# An antibody Fv against a HicA family toxin

The binder covered a surface of strands, loops and a helix on a type II toxin-antitoxin system HicA family toxin from Gammaproteobacteria. Several arginines and lysines lay there among hydrophobic side chains.

Target sequence: MNAKLDIQKTIEQLQQRKTNLCCEEVKSLLQSLGFEVRDGNRGGHKIFVHRGLPSFLSSSFNCGHGKNPEIKPAYIGKIIQVLKQYHDELEAYLEKTS

Starting design: VH: EVQLQQSGPELVQPGASVKISCKTSGYTFEDYAMHWVKQSHGKSLEWIGGIEPEYVGTSYKQSFKDKATLTVDKSSSTAYMELNSLTSEDSAVYYCATDHFEYWGQGTLVTVSA VL: DILLTQSPAILSVSPGERVSFSCRASQSIDGLLHWFQQRINGSPRLLIEYADDLMSGIPSRFSGSGSGTDFTLTINSVESEDIADYYCQQSFLIPLTFGSGTKLEIK

Here is the predicted structure of the unmutated complex.
């Protein structure tokens, strides 16, 4: 697995499709990078964490109503920022667990 | 019902340490990061840091890195913040809050006497 | 660190009036701006997350808007129970930061 390329491709996909990503797509993209996605205490709220990122606490996004709703661009922006901010730790994790 | 119950007020001498507890109920403790926030009298809220309970990851604002220590006890669903080497500038109300700041404790007043 | 500047420091209005609270970020934070209410002797209460998502249980008279650097919280018809301090908070970068607050007074 080429961890640096996989992270870069995920960021590019998120940037290009920022206004056209559904909840399940985002969940799958996060899971492919080792994130765990959980349901929050309220409807639509998703929490994601990562056991391999010691500096990262958690973050979240909200899925809209209905089946597989689109995610607001602001949440996608947050996810992109997380991937960029913790890139080196994430790359190290993915290289060890691939 | 989610509840965050903080330990009671503290009156301490300069140079002392205090350990504030935040006991949680009504949700799965390991699912949320816990944040700590300082509010000095008449001033805004200041993020101190946070702790992720499952993996025990921590993050601190740089100015609190040598002042505060965050820990958790998963078995009692309780988060802790220890403040060391207290001065009058540490006198404030301290809050615990869940991830996204959706649920807050009632606050713990710390007063550092002269 | 991202500075959040709230204006004005004090809003004094009559019941039923429409009021707006301003929060300006020192750099773009996309829509990662959240609003809190704090009544006297109370803990902060999350009103709106991600600029415009009203939290469950918050009255519909509250709304939020904005993106980038300029954000607004609006109460379309102020009630006496809305007397409180209001804070904005960003989650774009660590360290998380709060604005200086705006105090709402009812005449």
């Amino acid at each position: 697995m080429n961890a640096k390329l996989d992270i870069q491709k995920t960021i590019e996909q998120l940037q290009q499709r920022k206004t056209n990503l559904c909840c399940e797509e985002v969940k799958s993209l996060l899971q492919s990078l080792g994130f765990e996605v959980r349901d929050g205490n309220r409807g639509g709220h998703k929490i994601f964490v990562h056991r391999g990122l010691p500096s990262f606490l958690s973050s979240s996004f909200n899925c809209g109503h209905g089946k597989n709703p689109e995610i607001k661009p602001a949440y996608i922006g947050k996810i992109i920022q997380v991937l960029k901010q913790y890139h080196d730790e994430l790359e190290a994790y993915l290289e060890k667990t691939s | 019902e989610v509840q965050l119950q903080q330990s009671g007020p503290e009156l301490v001498q300069p140079g002392a340490s205090v350990k504030i507890s935040c006991k949680t109920s009504g949700y799965t403790f390991e699912d949320y990061a816990m944040h700590w926030v300082k509010q000095s009298h008449g001033k805004s809220l200041e993020w101190i840091g946070g702790i992720e309970p499952e993996y025990v990851g921590t993050s601190y604002k740089q100015s609190f890195k040598d002042k505060a220590t965050l820990t958790v006890d998963k078995s009692s669903s309780t988060a802790y913040m220890e403040l060391n080497s207290l001065t009058s500038e540490d006198s404030a109300v301290y809050y615990c809050a869940t991830d996204h700041f959706e649920y807050w404790g009632q606050g713990t007043l710390v007063t550092v006497s002269a | 660190d991202i500075l959040l500047t709230q204006s004005p420091a004090i809003l004094s209005v009559s019941p039923g009036e429409r009021v707006s609270f301003s929060c300006r970020a020192s750099q773009s934070i996309d829509g990662l701006l959240h609003w809190f209410q704090q009544r006297i002797n109370g803990s902060p209460r999350l009103l709106i997350e991600y600029a415009d998502d009203l939290m469950s249980g918050i009255p519909s008279r509250f709304s939020g808007s904005g993106s980038g650097t300029d954000f607004t919280l609006t109460i379309n018809s102020v009630e006496s129970e809305d007397i409180a301090d209001y804070y904005c908070q960003q989650s774009f970068l660590i360290p998380l930061t709060f604005g200086s607050g705006t105090k709402l007074e009812i005449k």

Binder residues are marked HC (heavy chain) or LC (light chain), and unmarked residues belong to the target. Numbering runs sequentially along each chain. All structures and binding changes were computed, and none was confirmed by measurement.

## Around Arg38 and Leu57

Once HC D31S and LC S91T were introduced in round 1, predicted binding was neither tighter nor weaker, so the starting design remained the best design so far. In CDR-H1, HC Ser31 replaced a salt bridge to Arg38 with a backbone hydrogen bond. LC Thr91 lost the backbone hydrogen bond to Lys78, while LC Tyr50 gained a hydrogen bond to Ser60. Gains and losses may have balanced.

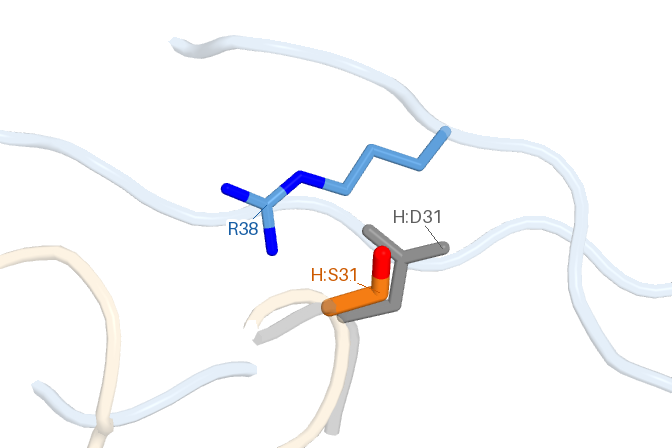
HC D31S beside Arg38, with the old side chain gray, the new one orange and the target's residues blue. These views use one predicted model apiece and draw its polar contacts as dashes; the text counts only contacts that most of the models share.

Predicted binding, given HC G57A and HC S59T in round 2, stayed level, and neither was kept. In CDR-H2, HC Ala57 reached Pro54, which glycine had only grazed. HC Thr59 still lay against Leu57 and added a hydrogen bond to the Ser55 backbone. These small additions brought no evident benefit.

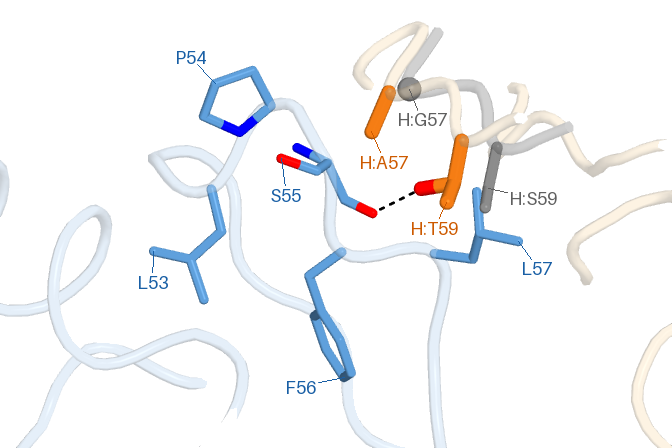
HC G57A and HC S59T near Pro54, Ser55 and Leu57.

In round 3, HC A33Y and HC E52L yielded a binder predicted to grip far less firmly than the best design so far, and both were dropped. HC Ala33 had sat at the edge of Leu57 and Ser58, and HC Glu52 against Leu57. The mutant could not be placed reliably, so its contacts were unknown. Crowding by tyrosine was plausible, but this round could not separate the mutations.

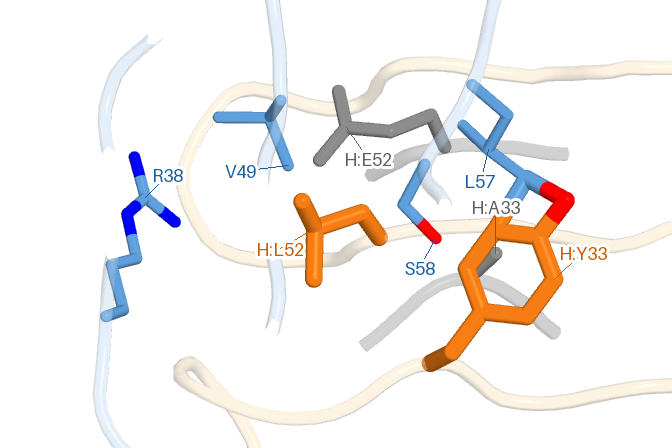
HC A33Y and HC E52L with Arg38, Val49, Leu57 and Ser58.

## The Asn41 and Arg42 loop

Round 4 considered HC E102D, which left predicted binding essentially alone and was not retained. The shorter acid in CDR-H3 preserved the salt bridge to Arg42 but no longer packed against it, suggesting that this packing was dispensable.

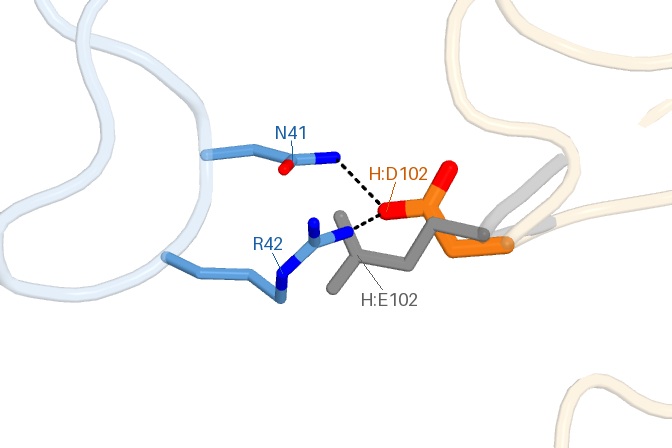
HC E102D near Asn41 and Arg42.

As for HC Y32T and LC D53N in round 5, the binder was expected to bind about as well as before, and both were set aside. HC Thr32 kept tyrosine's contact with Ile47 but lost its packing and hydrogen bond at Asn41. Neutral LC Asn53 hydrogen-bonded to Lys72 in place of a salt bridge, apparently an acceptable exchange.

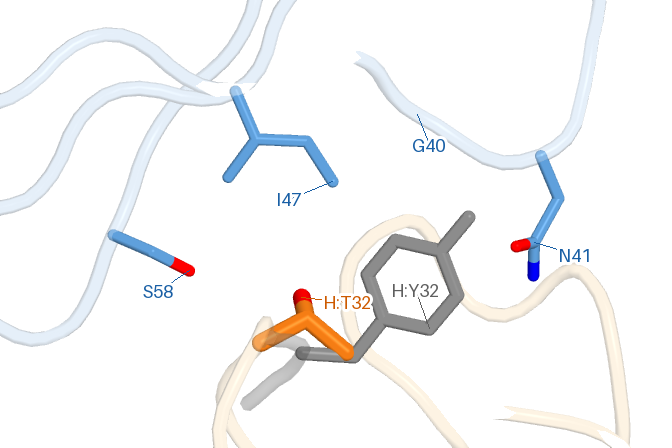
HC Y32T with Gly40, Asn41, Ile47 and Ser58.

## The helix carrying Lys78

Once LC L32V was introduced in round 6, the binder became much tighter by prediction, making it the best design so far. Leucine in CDR-L1 had touched Ala74 and Lys78, whereas valine touched only Lys78. However, LC Tyr50 now packed against Lys78, and the framework residue LC Glu49 gained hydrogen bonds to Asn62 and Tyr75. The shorter side chain probably let its neighbours settle closer to the target.

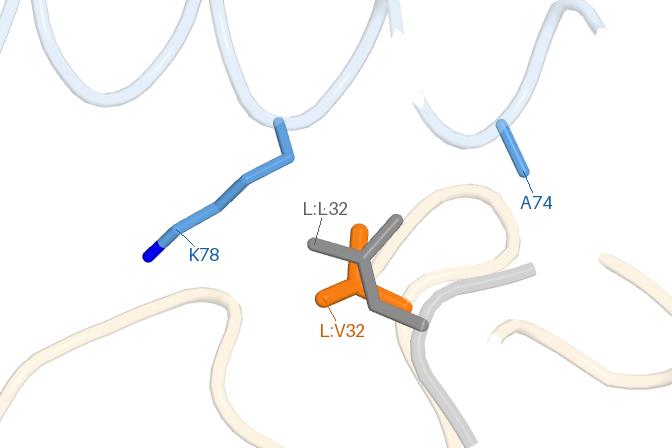
LC L32V beside Ala74 and Lys78.

Predicted binding, given HC H100S and LC F92W in round 7, rose, and both were carried forward. HC Ser100 kept histidine's hydrogen bond to Ser60 without its packing. In CDR-L3, LC Trp92 covered Gly77 as well as Gln81, which phenylalanine had already reached. Glycine leaves room on a helix for a broad ring, which may have helped, although neither mutation was tested alone.

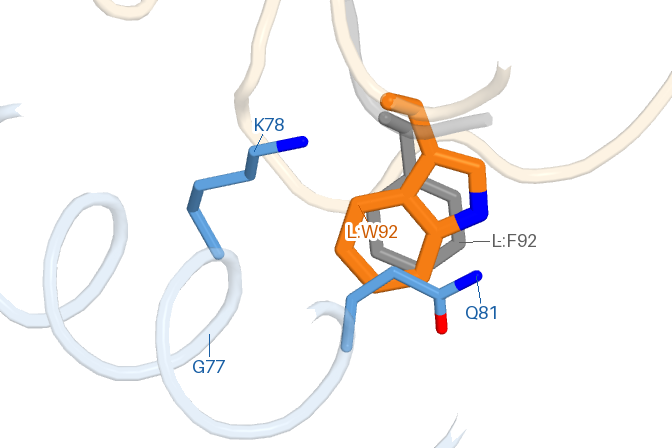
LC F92W with Gly77, Lys78 and Gln81.

## The Arg51 loop and the neighbouring strands

In round 8, HC Y55F and HC G57H yielded a binder predicted to grip more firmly, and it became the best design so far. Lacking the hydroxyl, HC Phe55 gave up a hydrogen bond to Glu36 and rested on Val49, His50 and Arg51. Where glycine had made little contact, HC His57 packed against Arg51, Leu53 and Pro54 and hydrogen-bonded to the backbones of Arg51, Leu53 and Phe56. The pair plausibly covered this loop more fully, though their separate shares were unknown.

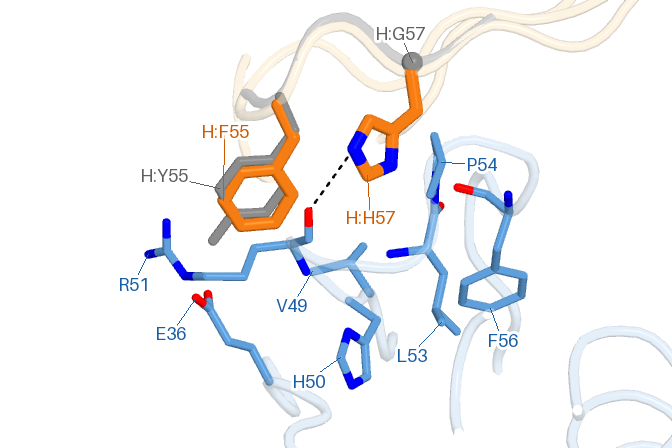
HC Y55F and HC G57H near Glu36, Val49, Arg51, Leu53 and Pro54.

Round 9 considered HC D31E and LC I94Q, which made little difference to predicted binding and were not kept. The longer HC Glu31 packed against Arg38, which aspartate now only brushed. LC Gln94, like isoleucine, hardly reached Gln85 and Tyr86. Both positions seemed peripheral.

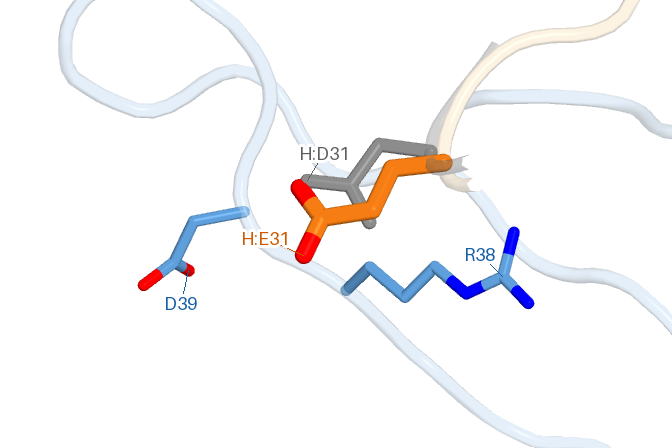
HC D31E near Arg38 and Asp39.

As for HC E52F in round 10, modelled binding ended up about the same, and glutamate stayed. The ring kept the contacts with Val49 and Leu57 and added Ser58, but lost a salt bridge to Arg38. New salt bridges, from HC Asp31 to Arg38 and HC Glu54 to Arg51, may have compensated.

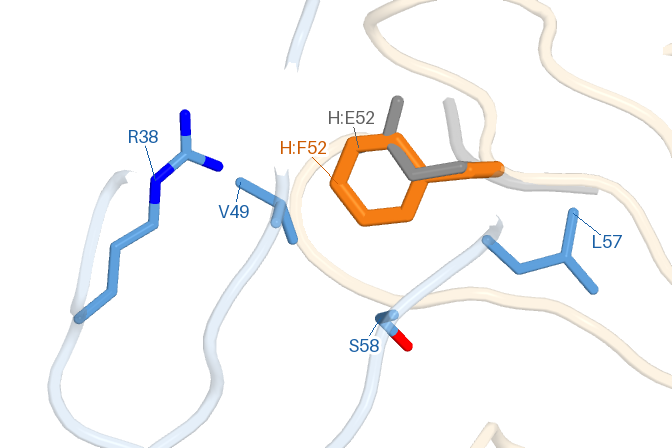
HC E52F with Arg38, Val49, Leu57 and Ser58.

## Beside Ala74, Val49 and Pro54

Once LC G31A was introduced in round 11, the binder was predicted to be neither tighter nor weaker, and the mutation was dropped. Both glycine and alanine merely skirted Ala74, so the added methyl group apparently found little to cover.

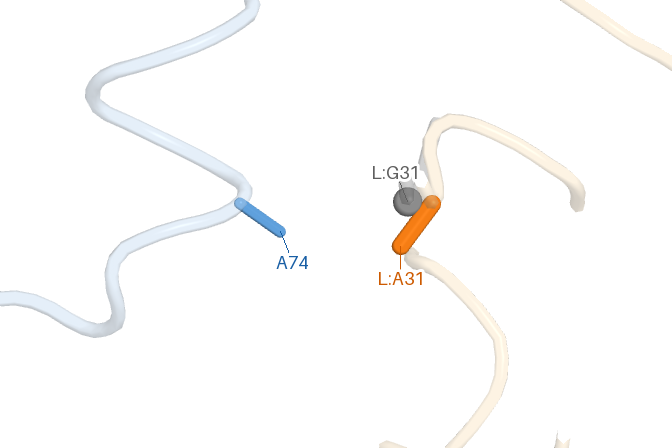
LC G31A near Ala74.

Predicted binding, given HC E52L alone in round 12, stayed level, and the best design so far stood. Leucine preserved the packing on Val49 and Leu57 without the Arg38 salt bridge. Its tolerance here pointed to HC A33Y as the likelier cause of the loss in round 3, although the surrounding design had since changed.

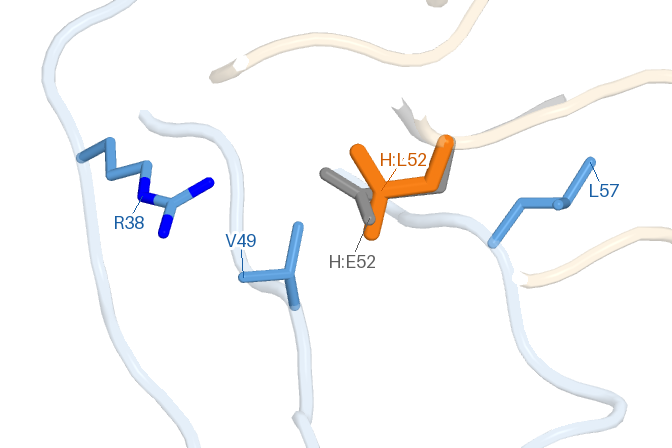
HC E52L with Arg38, Val49 and Leu57.

In round 13, HC F55V and LC Y50G yielded a binder with a far weaker predicted grip, and both were discarded. HC Val55 retained Arg51 but lost Val49 and His50. LC Gly50 gave up tyrosine's packing across Ala74, Tyr75 and Lys78, and the LC Ser91 backbone hydrogen bond to Lys78 disappeared. Removing two rings probably left gaps, but either mutation could have dominated.

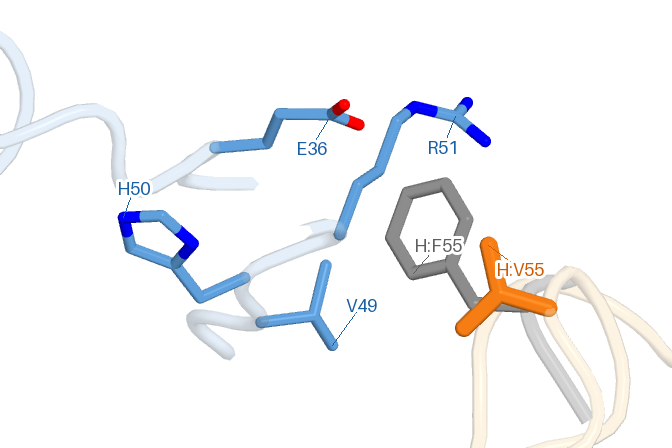
HC F55V near Val49, His50 and Arg51.

Round 14 considered HC E52Q and HC H57F, which left computed binding much as it was and were not adopted. HC Gln52 lost the Arg38 salt bridge but still touched Val49 and Leu57. HC Phe57 packed on Arg51, Leu53 and Pro54 without histidine's hydrogen bonds. Filling that space may therefore have mattered more than bonding to the backbone.

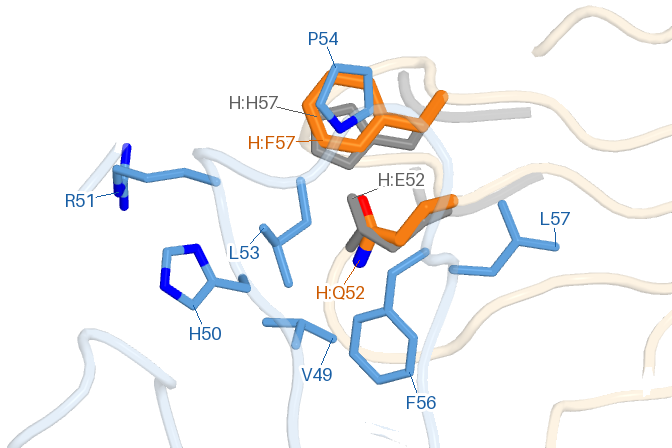
HC E52Q and HC H57F with Val49, Arg51, Leu53, Pro54 and Leu57.

## Around Arg42, Lys72 and Ser60

As for LC M55L in round 15, the binder was expected to bind about equally well, and methionine stayed. Both side chains lay against Arg42, whose hydrocarbon stem could presumably accommodate either.

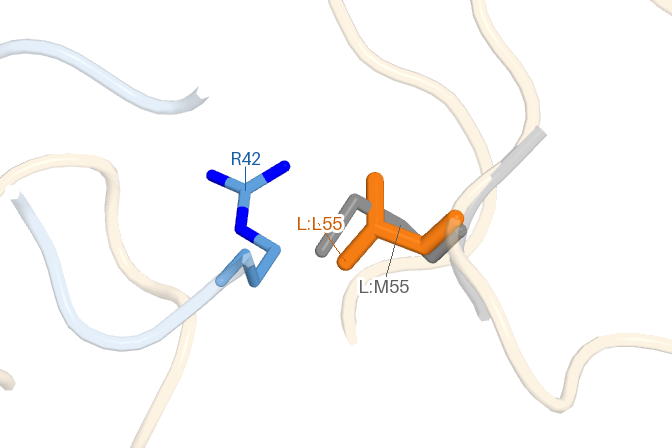
LC M55L beside Arg42.

Once HC G50W and HC E102Y were introduced in round 16, the binder became weaker by prediction, and neither was retained. HC Trp50 pressed against Leu57, which glycine had scarcely touched, while HC Glu52 lost contact with Val49. HC Tyr102 forfeited both the salt bridge and the packing at Arg42. Crowding, the lost charge pair or both could have been responsible.

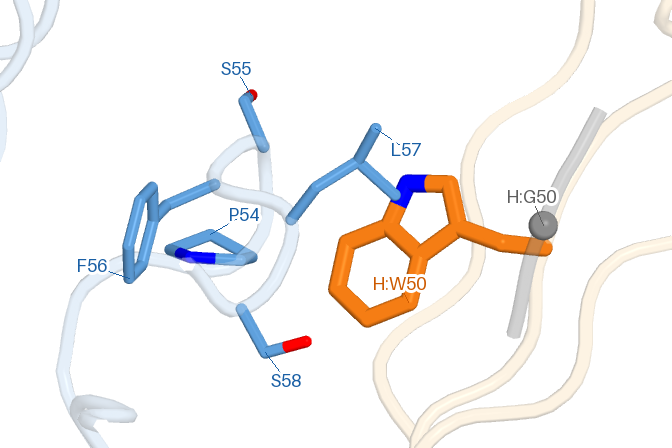
HC G50W near Phe56, Leu57 and Ser58.

Predicted binding, given LC D53G in round 17, held level, and the mutation was not kept. Glycine lost a salt bridge to Lys72 and a hydrogen bond to Tyr75. LC Asp52 also paired with Lys72, and LC Glu49 regained a bond to Tyr75, so the aspartate was perhaps redundant.

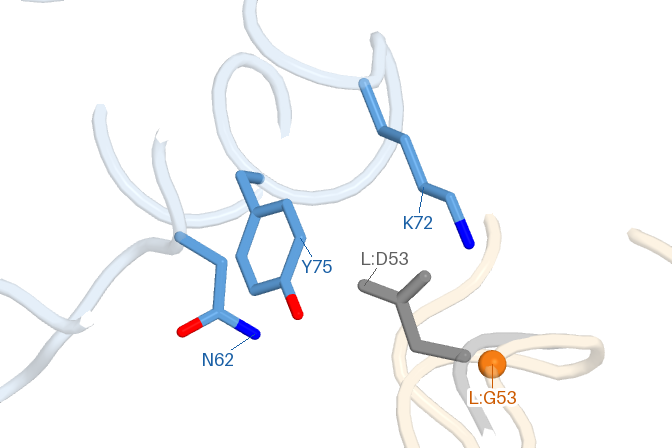
LC D53G with Asn62, Lys72 and Tyr75.

In round 18, HC S100D yielded a binder predicted to grip about as firmly as the best design so far, and serine stayed. Aspartate lost the hydrogen bond to Ser60 and only approached Arg42 and His45. The contacts did not explain why this cost so little.

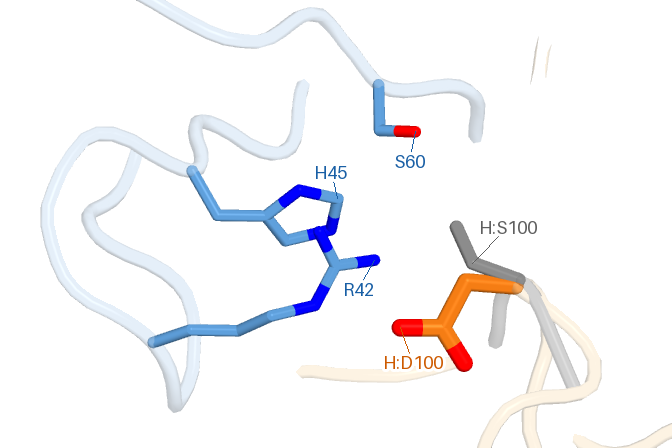
HC S100D near Arg42, His45 and Ser60.

## The whole interface

The best design overall came from round 8 and carried LC L32V, LC F92W, HC H100S, HC Y55F and HC G57H. It was predicted to bind far better than the start, with a confidently modelled interface.

Final design: VH: EVQLQQSGPELVQPGASVKISCKTSGYTFEDYAMHWVKQSHGKSLEWIGGIEPEFVHTSYKQSFKDKATLTVDKSSSTAYMELNSLTSEDSAVYYCATDSFEYWGQGTLVTVSA VL: DILLTQSPAILSVSPGERVSFSCRASQSIDGVLHWFQQRINGSPRLLIEYADDLMSGIPSRFSGSGSGTDFTLTINSVESEDIADYYCQQSWLIPLTFGSGTKLEIK

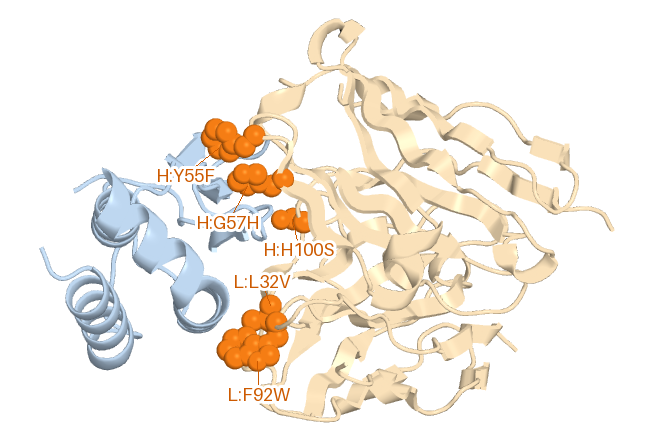
The final complex, with the target pale blue, the binder pale orange and side chains that differ from the start as orange spheres.

For this target, the predictions favored close packing on two patches. At the Lys78 helix, they favored compact valine at LC 32, the only gain traced to a single mutation, alongside tyrosine at LC 50 and tryptophan at LC 92. Across Val49 to Pro54, they favored rings: phenylalanine at HC 55 and histidine or phenylalanine at HC 57. The support for these rings came from paired mutations.

Acidic side chains faced the target's basic residues, but the salt bridges from HC 31, HC 52 and LC 53 appeared replaceable. An acid at HC 102, facing Arg42, seemed prudent to keep, while HC 100 tolerated serine or aspartate. The predictions argued against bulky rings at HC 33 and HC 50 near Leu57, and against shrinking HC 55 and LC 50 together, though each warning rested on a double mutant.